Designing an antibody Fv against an IrrE N-terminal-like domain-containing protein

The target is a bacterial IrrE N-terminal-like domain-containing protein: MGVKSLSEIRNYLEKVAANHNIEIIWTNKLAPETPPGCSLHYRNIVMNLNWHHPAEISFQLAHEISHILNGDETDICFYHATFTGKHSVEYKANTGAVKLMVPFYCQGVPKETINVYDFMESYEVPSYLDNVVREEVHNYYISNGY

The starting Fv, with VH and VL each numbered sequentially: VH: QVQLQESGPGLVKPSETLSLTCTVSGFSVSNGYWHWVRQAPGKGLEWLGVINGGGKTKYNTPFTSRLTISVDTSKNQFSLKLSSVTAADTAVYYCAREKMGALDHWGQGTLVTVSS VL: EIVLTQSPDFQSVTPKEKVTITCRASQSVLVLVHWYQQKPDQSPKLLIKHGEELASGIPSRFSGSGSGTDFTLTINSLEAEDAATYYCQQSGSSLPTFGQGTKLEIK

This is the structural model for those sequences.
């Protein structure tokens, strides 16, 4: 599927969370359709291991980390995959998730072989983020002298 | 082992300021989230507020005008001041440490009576 | 503010019976409910965190379950020392709240 396994990207995101003093509660006690959530004030994230789209779980984690890094609401912030407007808290969390994941995904991958579609399909990234992903891939290779 | 100990006057006159200190041992106050909770005689638990090691606070809504929580990292303590007290503020006051939303360590509590 | 409503307020129970206490939140807190035991003249003691995780040193006869808005504390085979008041607490919002308490007495 993608150039990074699901376990590799999840391990990376867990390290990002740990480096920012963010604690992750993984649970299998939620219904399959219950989205994950976070609390800025307590700096914790509740992740649903039963989520009905397992490949999306890593993007959901990046989204919740981004809520905390952005300083968003102190109440539980639920994951939303749909477009909610460019100024919304959820849009900013989704773009932040892309900014967290793209550099890791691109690491060690030649610029000529990187595939935005494979990234988005592998992690079930919402399709409206296509241009955001393309921009972050471009920024990665510019910043790293490619 | 983390231990918390409340201290302060057990009797406070109406309209004056209730002042308590929680001394923390076995853990640095700089690295935690520190709560005050009270319990009126025969009543349930009432959350008052929280402070982190950096001094950021959050207070329960009815107390926002009267409550101040502070931290002293050099003494490994945090403190509560509740101004303009009435008989309704008579309670056992607990300090507690939070980890991931749960209050996993509590002081033994100190009774504060508001009486003339 | 998230209101937690416990049921029942009071229960008189026989040793070795199974006891169930419920906590209902006014809105979803995912799994962020914690349970405390308070014996007379003592500080509260954490029993269960995050809906189901047994706190250190707590006997296995205590268990927790639930998610969203409905949470349950279960005592399997009640012992005399379990006579106490039990509280739920949520950390799903920046303003933690407690349930009103459930007092258990031994018949």
């Amino acid at each position: 599927m993608g150039v990074k396994s699901l376990s590799e990207i999840r391990n990376y995101l867990e390290k990002v969370a740990a480096n920012h003093n963010i604690e992750i509660i993984w649970t299998n006690k939620l219904a399959p359709e219950t989205p994950p959530g976070c609390s800025l004030h307590y700096r914790n994230i509740v992740m649903n291991l039963n989520w009905h789209h397992p490949a999306e779980i890593s993007f959901q984690l990046a989204h919740e980390i981004s809520h905390i890094l952005n300083g968003d609401e102190t109440d539980i912030c639920f994951y939303h995959a749909t477009f909610t407007g460019k100024h919304s808290v959820e849009y900013k969390a989704n773009t932040g998730a892309v900014k967290l994941m793209v550099p890791f995904y691109c690491q060690g991958v030649p610029k000529e072989t990187i595939n935005v579609y494979d990234f988005m399909e592998s992690y079930e990234v919402p399709s409206y983020l296509d241009n955001v992903v393309r921009e972050e891939v471009h920024n990665y290779y510019i910043s790293n002298g490619y | 082992q983390v231990q918390l100990q409340e201290s302060g006057p057990g009797l406070v006159k109406p309209s004056e300021t209730l002042s308590l200190t929680c001394t923390v041992s076995g853990f640095s106050v700089s690295n935690g989230y520190w709560h005050w909770v009270r319990q009126a005689p025969g009543k349930g638990l009432e959350w008052l507020g929280v402070i982190n090691g950096g001094g950021k606070t959050k207070y329960n809504t009815p107390f926002t005008s009267r409550l101040t929580i502070s931290v002293d990292t050099s003494k490994n303590q945090f403190s509560l001041k509740l101004s303009s007290v009435t008989a309704a503020d008579t309670a056992v006051y607990y300090c507690a440490r939070e980890k991931m939303g749960a209050l996993d360590h509590w002081g033994q509590g100190t009774l504060v009576t508001v009486s003339s | 503010e998230i209101v937690l409503t416990q049921s029942p307020d009071f229960q008189s129970v026989t040793p070795k019976e199974k006891v169930t206490i419920t906590c209902r939140a006014s809105q979803s807190v995912l799994v962020l409910v914690h349970w405390y035991q308070q014996k007379p003249d003592q500080s509260p003691k954490l029993l269960i965190k995050h809906g189901e995780e047994l706190a250190s040193g707590i006997p296995s006869r205590f268990s927790g379950s639930g998610s969203g808005t409905d949470f349950t504390l279960t005592i399997n085979s009640l012992e005399a020392e379990d006579a106490a008041t039990y509280y739920c607490q949520q950390s799903g919002s920046s303003l933690p709240t407690f349930g009103q308490g459930t007092k258990l007495e031994i018949k």

All structures and binding effects here are computed predictions, not measurements.

Trial 1. Problem: VH Gly101 grazes target Tyr42, VL Leu30 rests on target Val46 and Phe78, and VL Ser93 meets target Asp75. What follows from changing Gly101 to Ala, Leu30 to Lys and Ser93 to Trp? Solution: Computed binding goes down, and the starting design remains the incumbent. No reliable complex emerges. Lysine may suit the nonpolar patch badly, but the three effects cannot be separated.

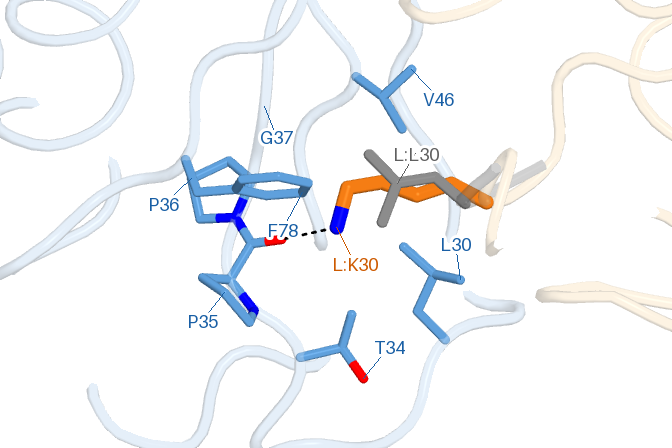
VL Leu30 to Lys near target Leu30, Val46 and Phe78, with the old side chain gray, the new one orange and target residues blue. Throughout, dashed lines are the polar contacts of just the one model drawn; the text goes by what most predictions agree on, which may be fewer bonds.

Trial 2. Problem: VL Val31 contacts target Thr27, Leu30 and Val46, while VL Gly92 skims target Asp75 and Ile76. How do Val31 to Thr and Gly92 to Arg fare? Solution: The variant is a poorer predicted binder, with an uncertain placement. Both changes put polar groups near hydrophobic side chains, a plausible cost.

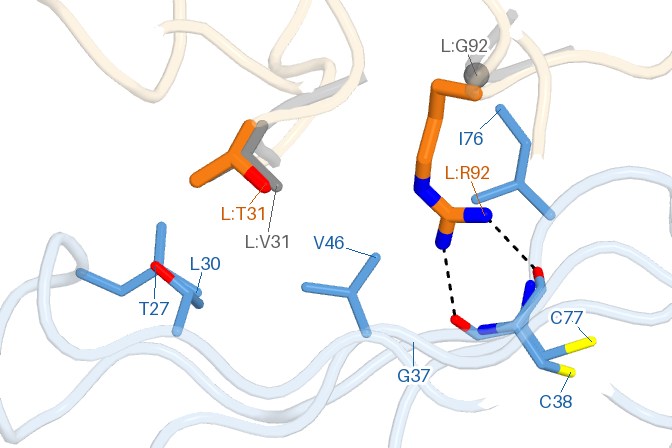
VL Val31 to Thr and Gly92 to Arg, with target Thr27, Leu30, Val46 and Ile76.

Trial 3. Problem: VL Glu52 forms a salt bridge with target Lys29, and VL Ser91 lies against target Tyr42. What about Glu52 to Thr with Ser91 to Asp? Solution: Computed binding falls. The new contacts are unresolved, though threonine cannot keep the charge pair, and aspartate may be costly to bury beside a ring.

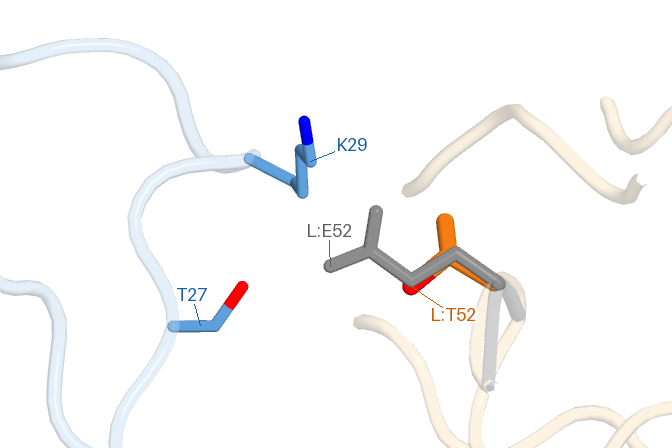
VL Glu52 to Thr, laid onto the incumbent's pose beside target Thr27 and Lys29.

Trial 4. Problem: VH Gly101 sits at the edge of target Tyr42, and VL Leu30 covers target Val46 and Phe78. What do Gly101 to Tyr and Leu30 to Lys do? Solution: They give a poorer predicted binder without a dependable pose. Lysine is again a suspect, although the much larger tyrosine could also crowd the interface.

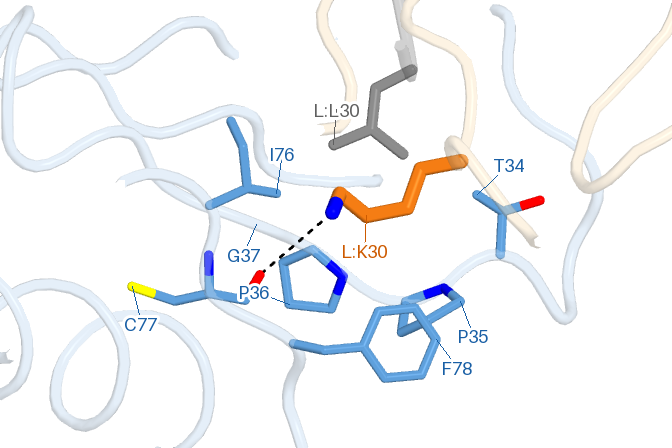
VL Leu30 to Lys, with target Pro35, Ile76 and Phe78.

Trial 5. Problem: VL Val29 only brushes target Ile76, while its neighbour Leu30 leans on target Val46 and Phe78. Where do Val29 to Ile and Leu30 to Arg lead? Solution: Computed binding goes down, and no trustworthy pose results. Arginine, like lysine, probably brings unwelcome charge to a greasy surface.

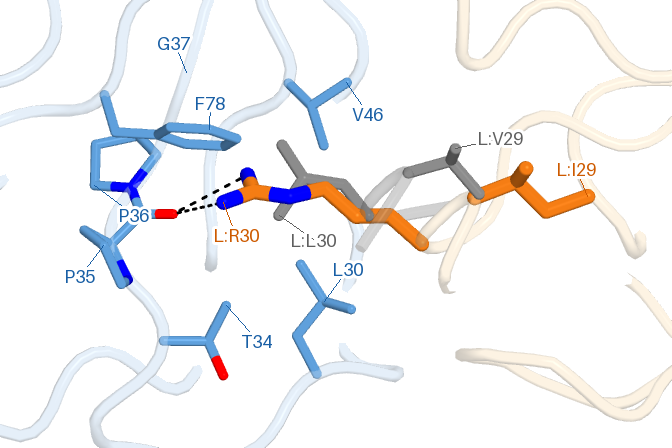
VL Val29 to Ile and Leu30 to Arg, with target Leu30, Val46 and Phe78.

Trial 6. Problem: VH Thr57 has no steady target contact, VL Gly92 skims target Asp75 and Ile76, and VL Pro96 just reaches target Tyr42. What comes of Thr57 to Gln, Gly92 to Phe and Pro96 to Leu? Solution: This far better predicted binder becomes the incumbent. VL Phe92 nestles against target Cys38, Ile76 and Phe78 and makes a backbone hydrogen bond to target Ser39. Target Tyr42 gains VL Leu96, VH Tyr33 and VH His35 as packing partners while losing VL Ser91. VH Tyr33 also hydrogen-bonds to the backbone of target His41, a residue VH Gln57 merely grazes. The added hydrophobic packing probably explains the gain, though no change is isolated.

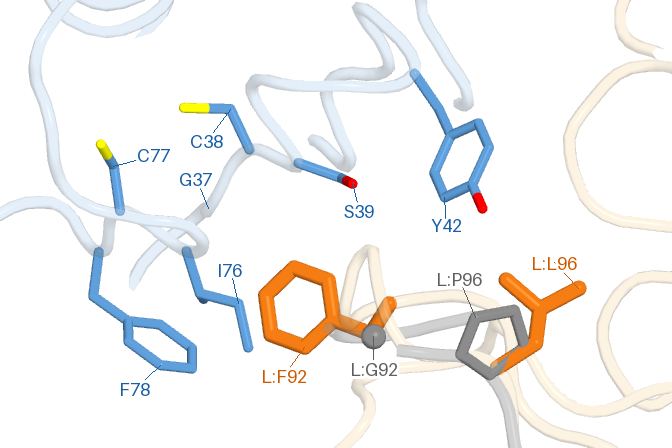
VL Gly92 to Phe and Pro96 to Leu, with target Cys38, Ser39, Tyr42, Ile76 and Phe78.

Trial 7. Problem: VH Val50 and Glu98 touch target Tyr42, and VH Lys56 lies along target His41. How does the incumbent respond to Val50 to Phe, Lys56 to His and Glu98 to Ile? Solution: Computed binding declines. VH Phe50 and Ile98 still contact Tyr42, joined by VL Ser94, but VH His56 scarcely reaches His41. That loosening may contribute; the contacts otherwise explain little.

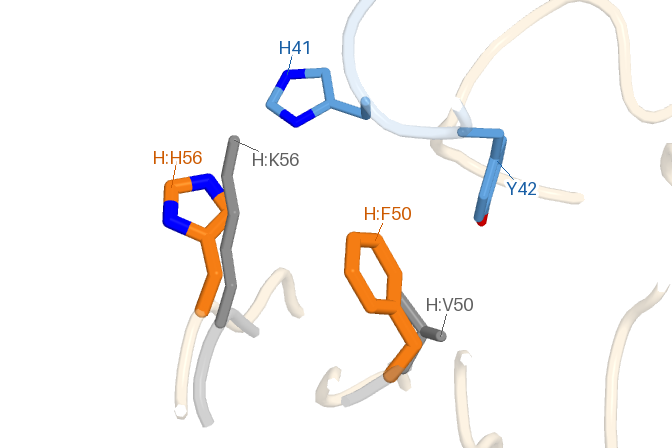
VH Val50 to Phe and Lys56 to His, with target His41 and Tyr42.

Trial 8. Problem: VL Leu30 now contacts target Leu30, Val46 and Phe78. VL Ser93 and Ser94 hydrogen-bond to target Asp75, and Ser94 also touches target His41 and makes backbone hydrogen bonds to target Tyr42 and Asp75. What happens with VL Leu30 to Trp, Ser93 to Ile and Ser94 to Trp? Solution: The result is a far poorer predicted binder with no settled pose. Losing both serine hydroxyls and adding bulk could disrupt a close fit.

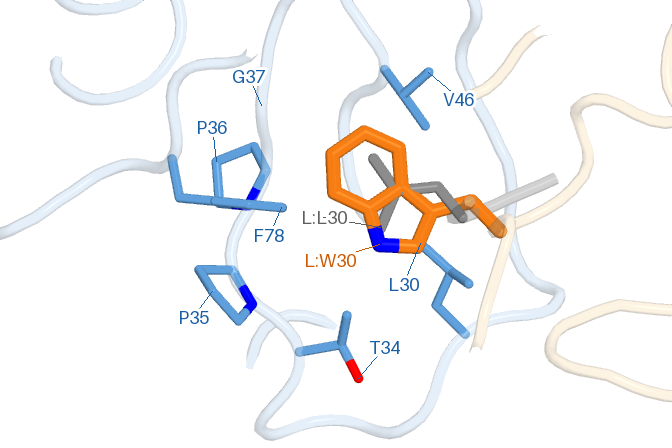
VL Leu30 to Trp, with target Leu30, Val46 and Phe78.

Trial 9. Problem: VL Leu30 sits against target Leu30, Val46 and Phe78. What does VL Leu30 to Asp do alone? Solution: Computed binding drops steeply, and the Fv cannot be placed reliably. This single change shows that the position matters, likely because a short, charged side chain gives up hydrophobic packing and is costly to strip of water.

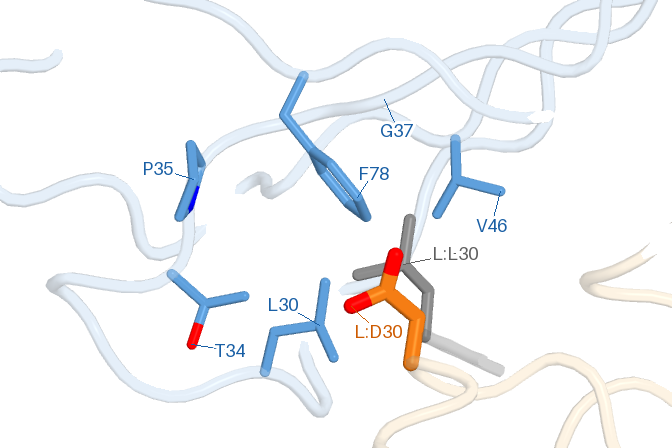
VL Leu30 to Asp, with target Leu30, Val46 and Phe78.

Trial 10. Problem: VH Tyr33 engages target Tyr42 and the backbone of target His41, VH Lys58 brushes His41, and VL Glu52 pairs with target Lys29. What is the effect of Tyr33 to Trp, Lys58 to Gln and Glu52 to Lys? Solution: The variant is a far poorer predicted binder, lacking a credible pose. Tryptophan has no hydroxyl to offer, and the new lysine may repel Lys29.

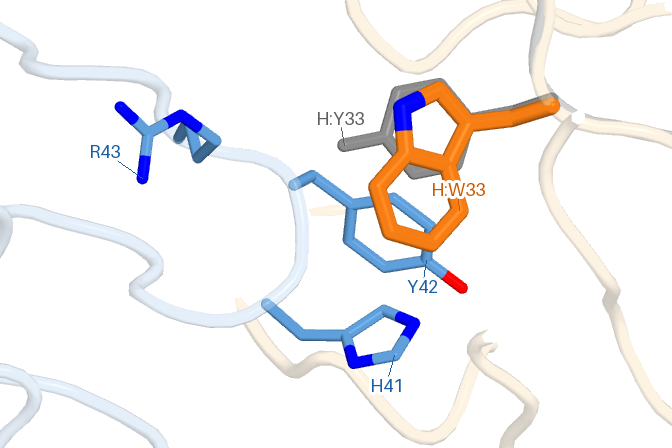
VH Tyr33 to Trp, laid onto the incumbent's pose beside target His41, Tyr42 and Arg43.

Trial 11. Problem: VL Glu52 bridges to target Lys29, VL Ser91 lightly touches target Ser39 and Tyr42, and VL Leu96 presses on Tyr42. How do Glu52 to Asp, Ser91 to Asp and Leu96 to Lys perform? Solution: Computed binding goes down sharply, leaving the contacts uncertain. Two new charges around Tyr42 may be responsible, and the shorter acid may reach Lys29 less easily.

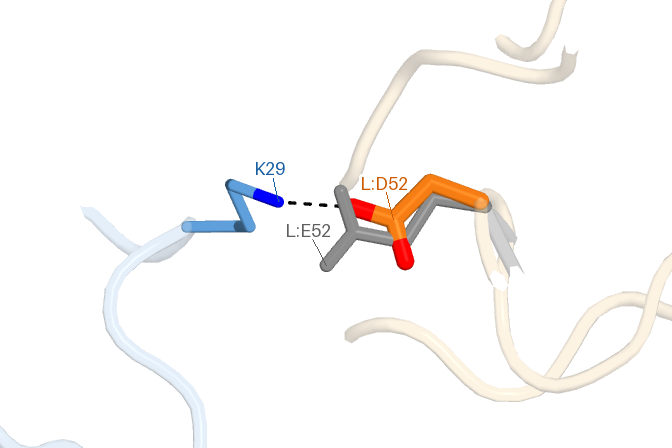
VL Glu52 to Asp, with target Lys29.

Trial 12. Problem: VH Gly101 now grazes target Asn44. What does Gly101 to Ala do by itself? Solution: Computed binding goes up greatly, making this the incumbent. VH Ala101 still only grazes Asn44. VL Phe92 gains packing against target Ser39, while VH Met100 loses it with target Ile25, as does VL Leu96 with target Tyr42. These contacts do not explain the gain; alanine may stiffen the CDR-H3 loop. The same change appears in trial 1, where its companions or the different background probably mask any benefit.

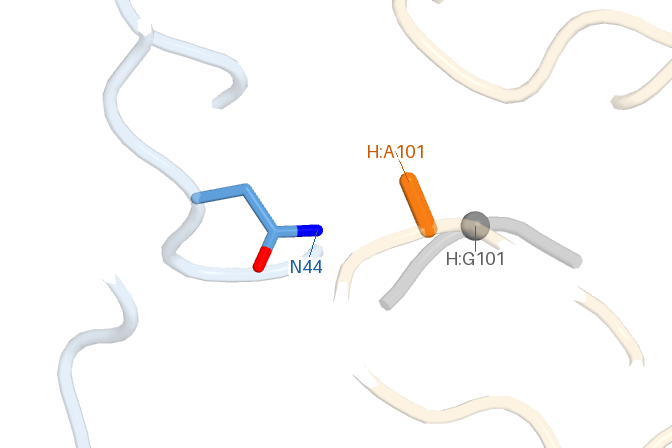
VH Gly101 to Ala, with target Asn44.

Trial 13. Problem: VL Glu52 holds its salt bridge to target Lys29, and VL Phe92 contacts target Cys38, Ser39, Ile76 and Phe78. What about Glu52 to Tyr with Phe92 to Tyr? Solution: This is a poorer predicted binder. VL Tyr52 touches Lys29 without a charge pair. VL Tyr92 keeps Ile76 and Phe78 but loses Cys38 and Ser39, including the backbone hydrogen bond, and VL Ser93 loses its bond to target Asp75. The extra hydroxyl at position 92 may displace the loop.

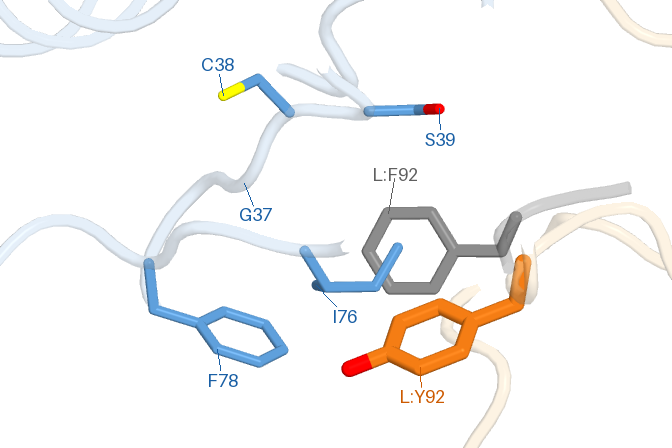
VL Phe92 to Tyr, with target Cys38, Ser39, Ile76 and Phe78.

Trial 14. Problem: VH Glu98 lies against target Tyr42, and VL Glu52 pairs with target Lys29. Where do Glu98 to Met and Glu52 to Ser lead? Solution: Computed binding goes up, and the variant becomes the incumbent. VH Met98 keeps the Tyr42 contact and VL Leu96 regains it. VL Ser52 hardly reaches Lys29, and VL Phe92 loses its packing with target Ser39 but keeps the hydrogen bond. The salt bridge appears dispensable here. Flexible, uncharged methionine may suit Tyr42, but neither change is isolated, and nonpolar isoleucine at this position accompanies a decline in trial 7.

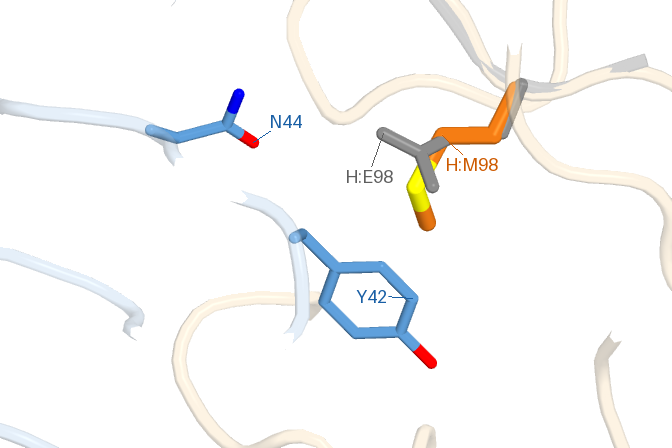
VH Glu98 to Met, with target Tyr42 and Asn44.

The best design overall is that of trial 14, a far better predicted binder than the start, with a confidently modelled interface. It carries VH Gln57, Met98 and Ala101 and VL Ser52, Phe92 and Leu96.

Its sequence: VH: QVQLQESGPGLVKPSETLSLTCTVSGFSVSNGYWHWVRQAPGKGLEWLGVINGGGKQKYNTPFTSRLTISVDTSKNQFSLKLSSVTAADTAVYYCARMKMAALDHWGQGTLVTVSS VL: EIVLTQSPDFQSVTPKEKVTITCRASQSVLVLVHWYQQKPDQSPKLLIKHGSELASGIPSRFSGSGSGTDFTLTINSLEAEDAATYYCQQSFSSLLTFGQGTKLEIK

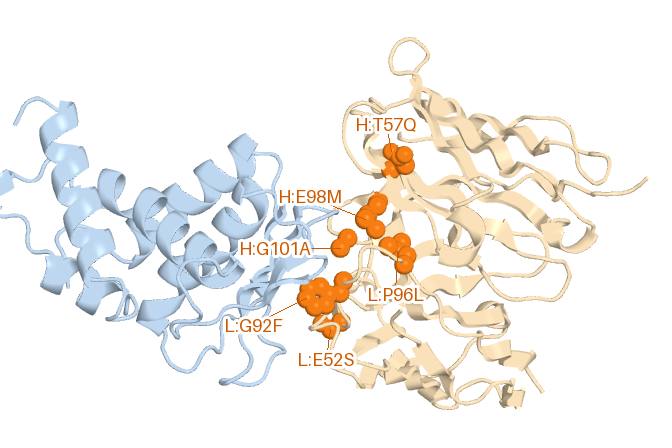
The whole final complex, with the target pale blue, the binder pale orange and side chains that differ from the start as orange spheres.

The predictions favor nonpolar packing in two areas. On one, VL Leu30, Val31 and Leu32 cover the patch around target Leu30 and Val46, while VL Phe92 fits against target Cys38, Ile76 and Phe78. On the other, VH Tyr33, His35, Val50 and Met98 and VL Leu96 surround target Tyr42. They also favor alanine over glycine at VH 101.

The favored polar contacts come from small hydroxyl side chains at VL 93 and 94 for target Asp75, VH Tyr33 for the backbone of target His41, and VH Lys99 for a salt bridge with target Glu23, though that lysine is never varied. The clearest thing to avoid is charge at VL 30. Combined changes also argue, less firmly, against charge at VL 91, 92 and 96, tyrosine at VL 92, and bulk at VL 93 and 94.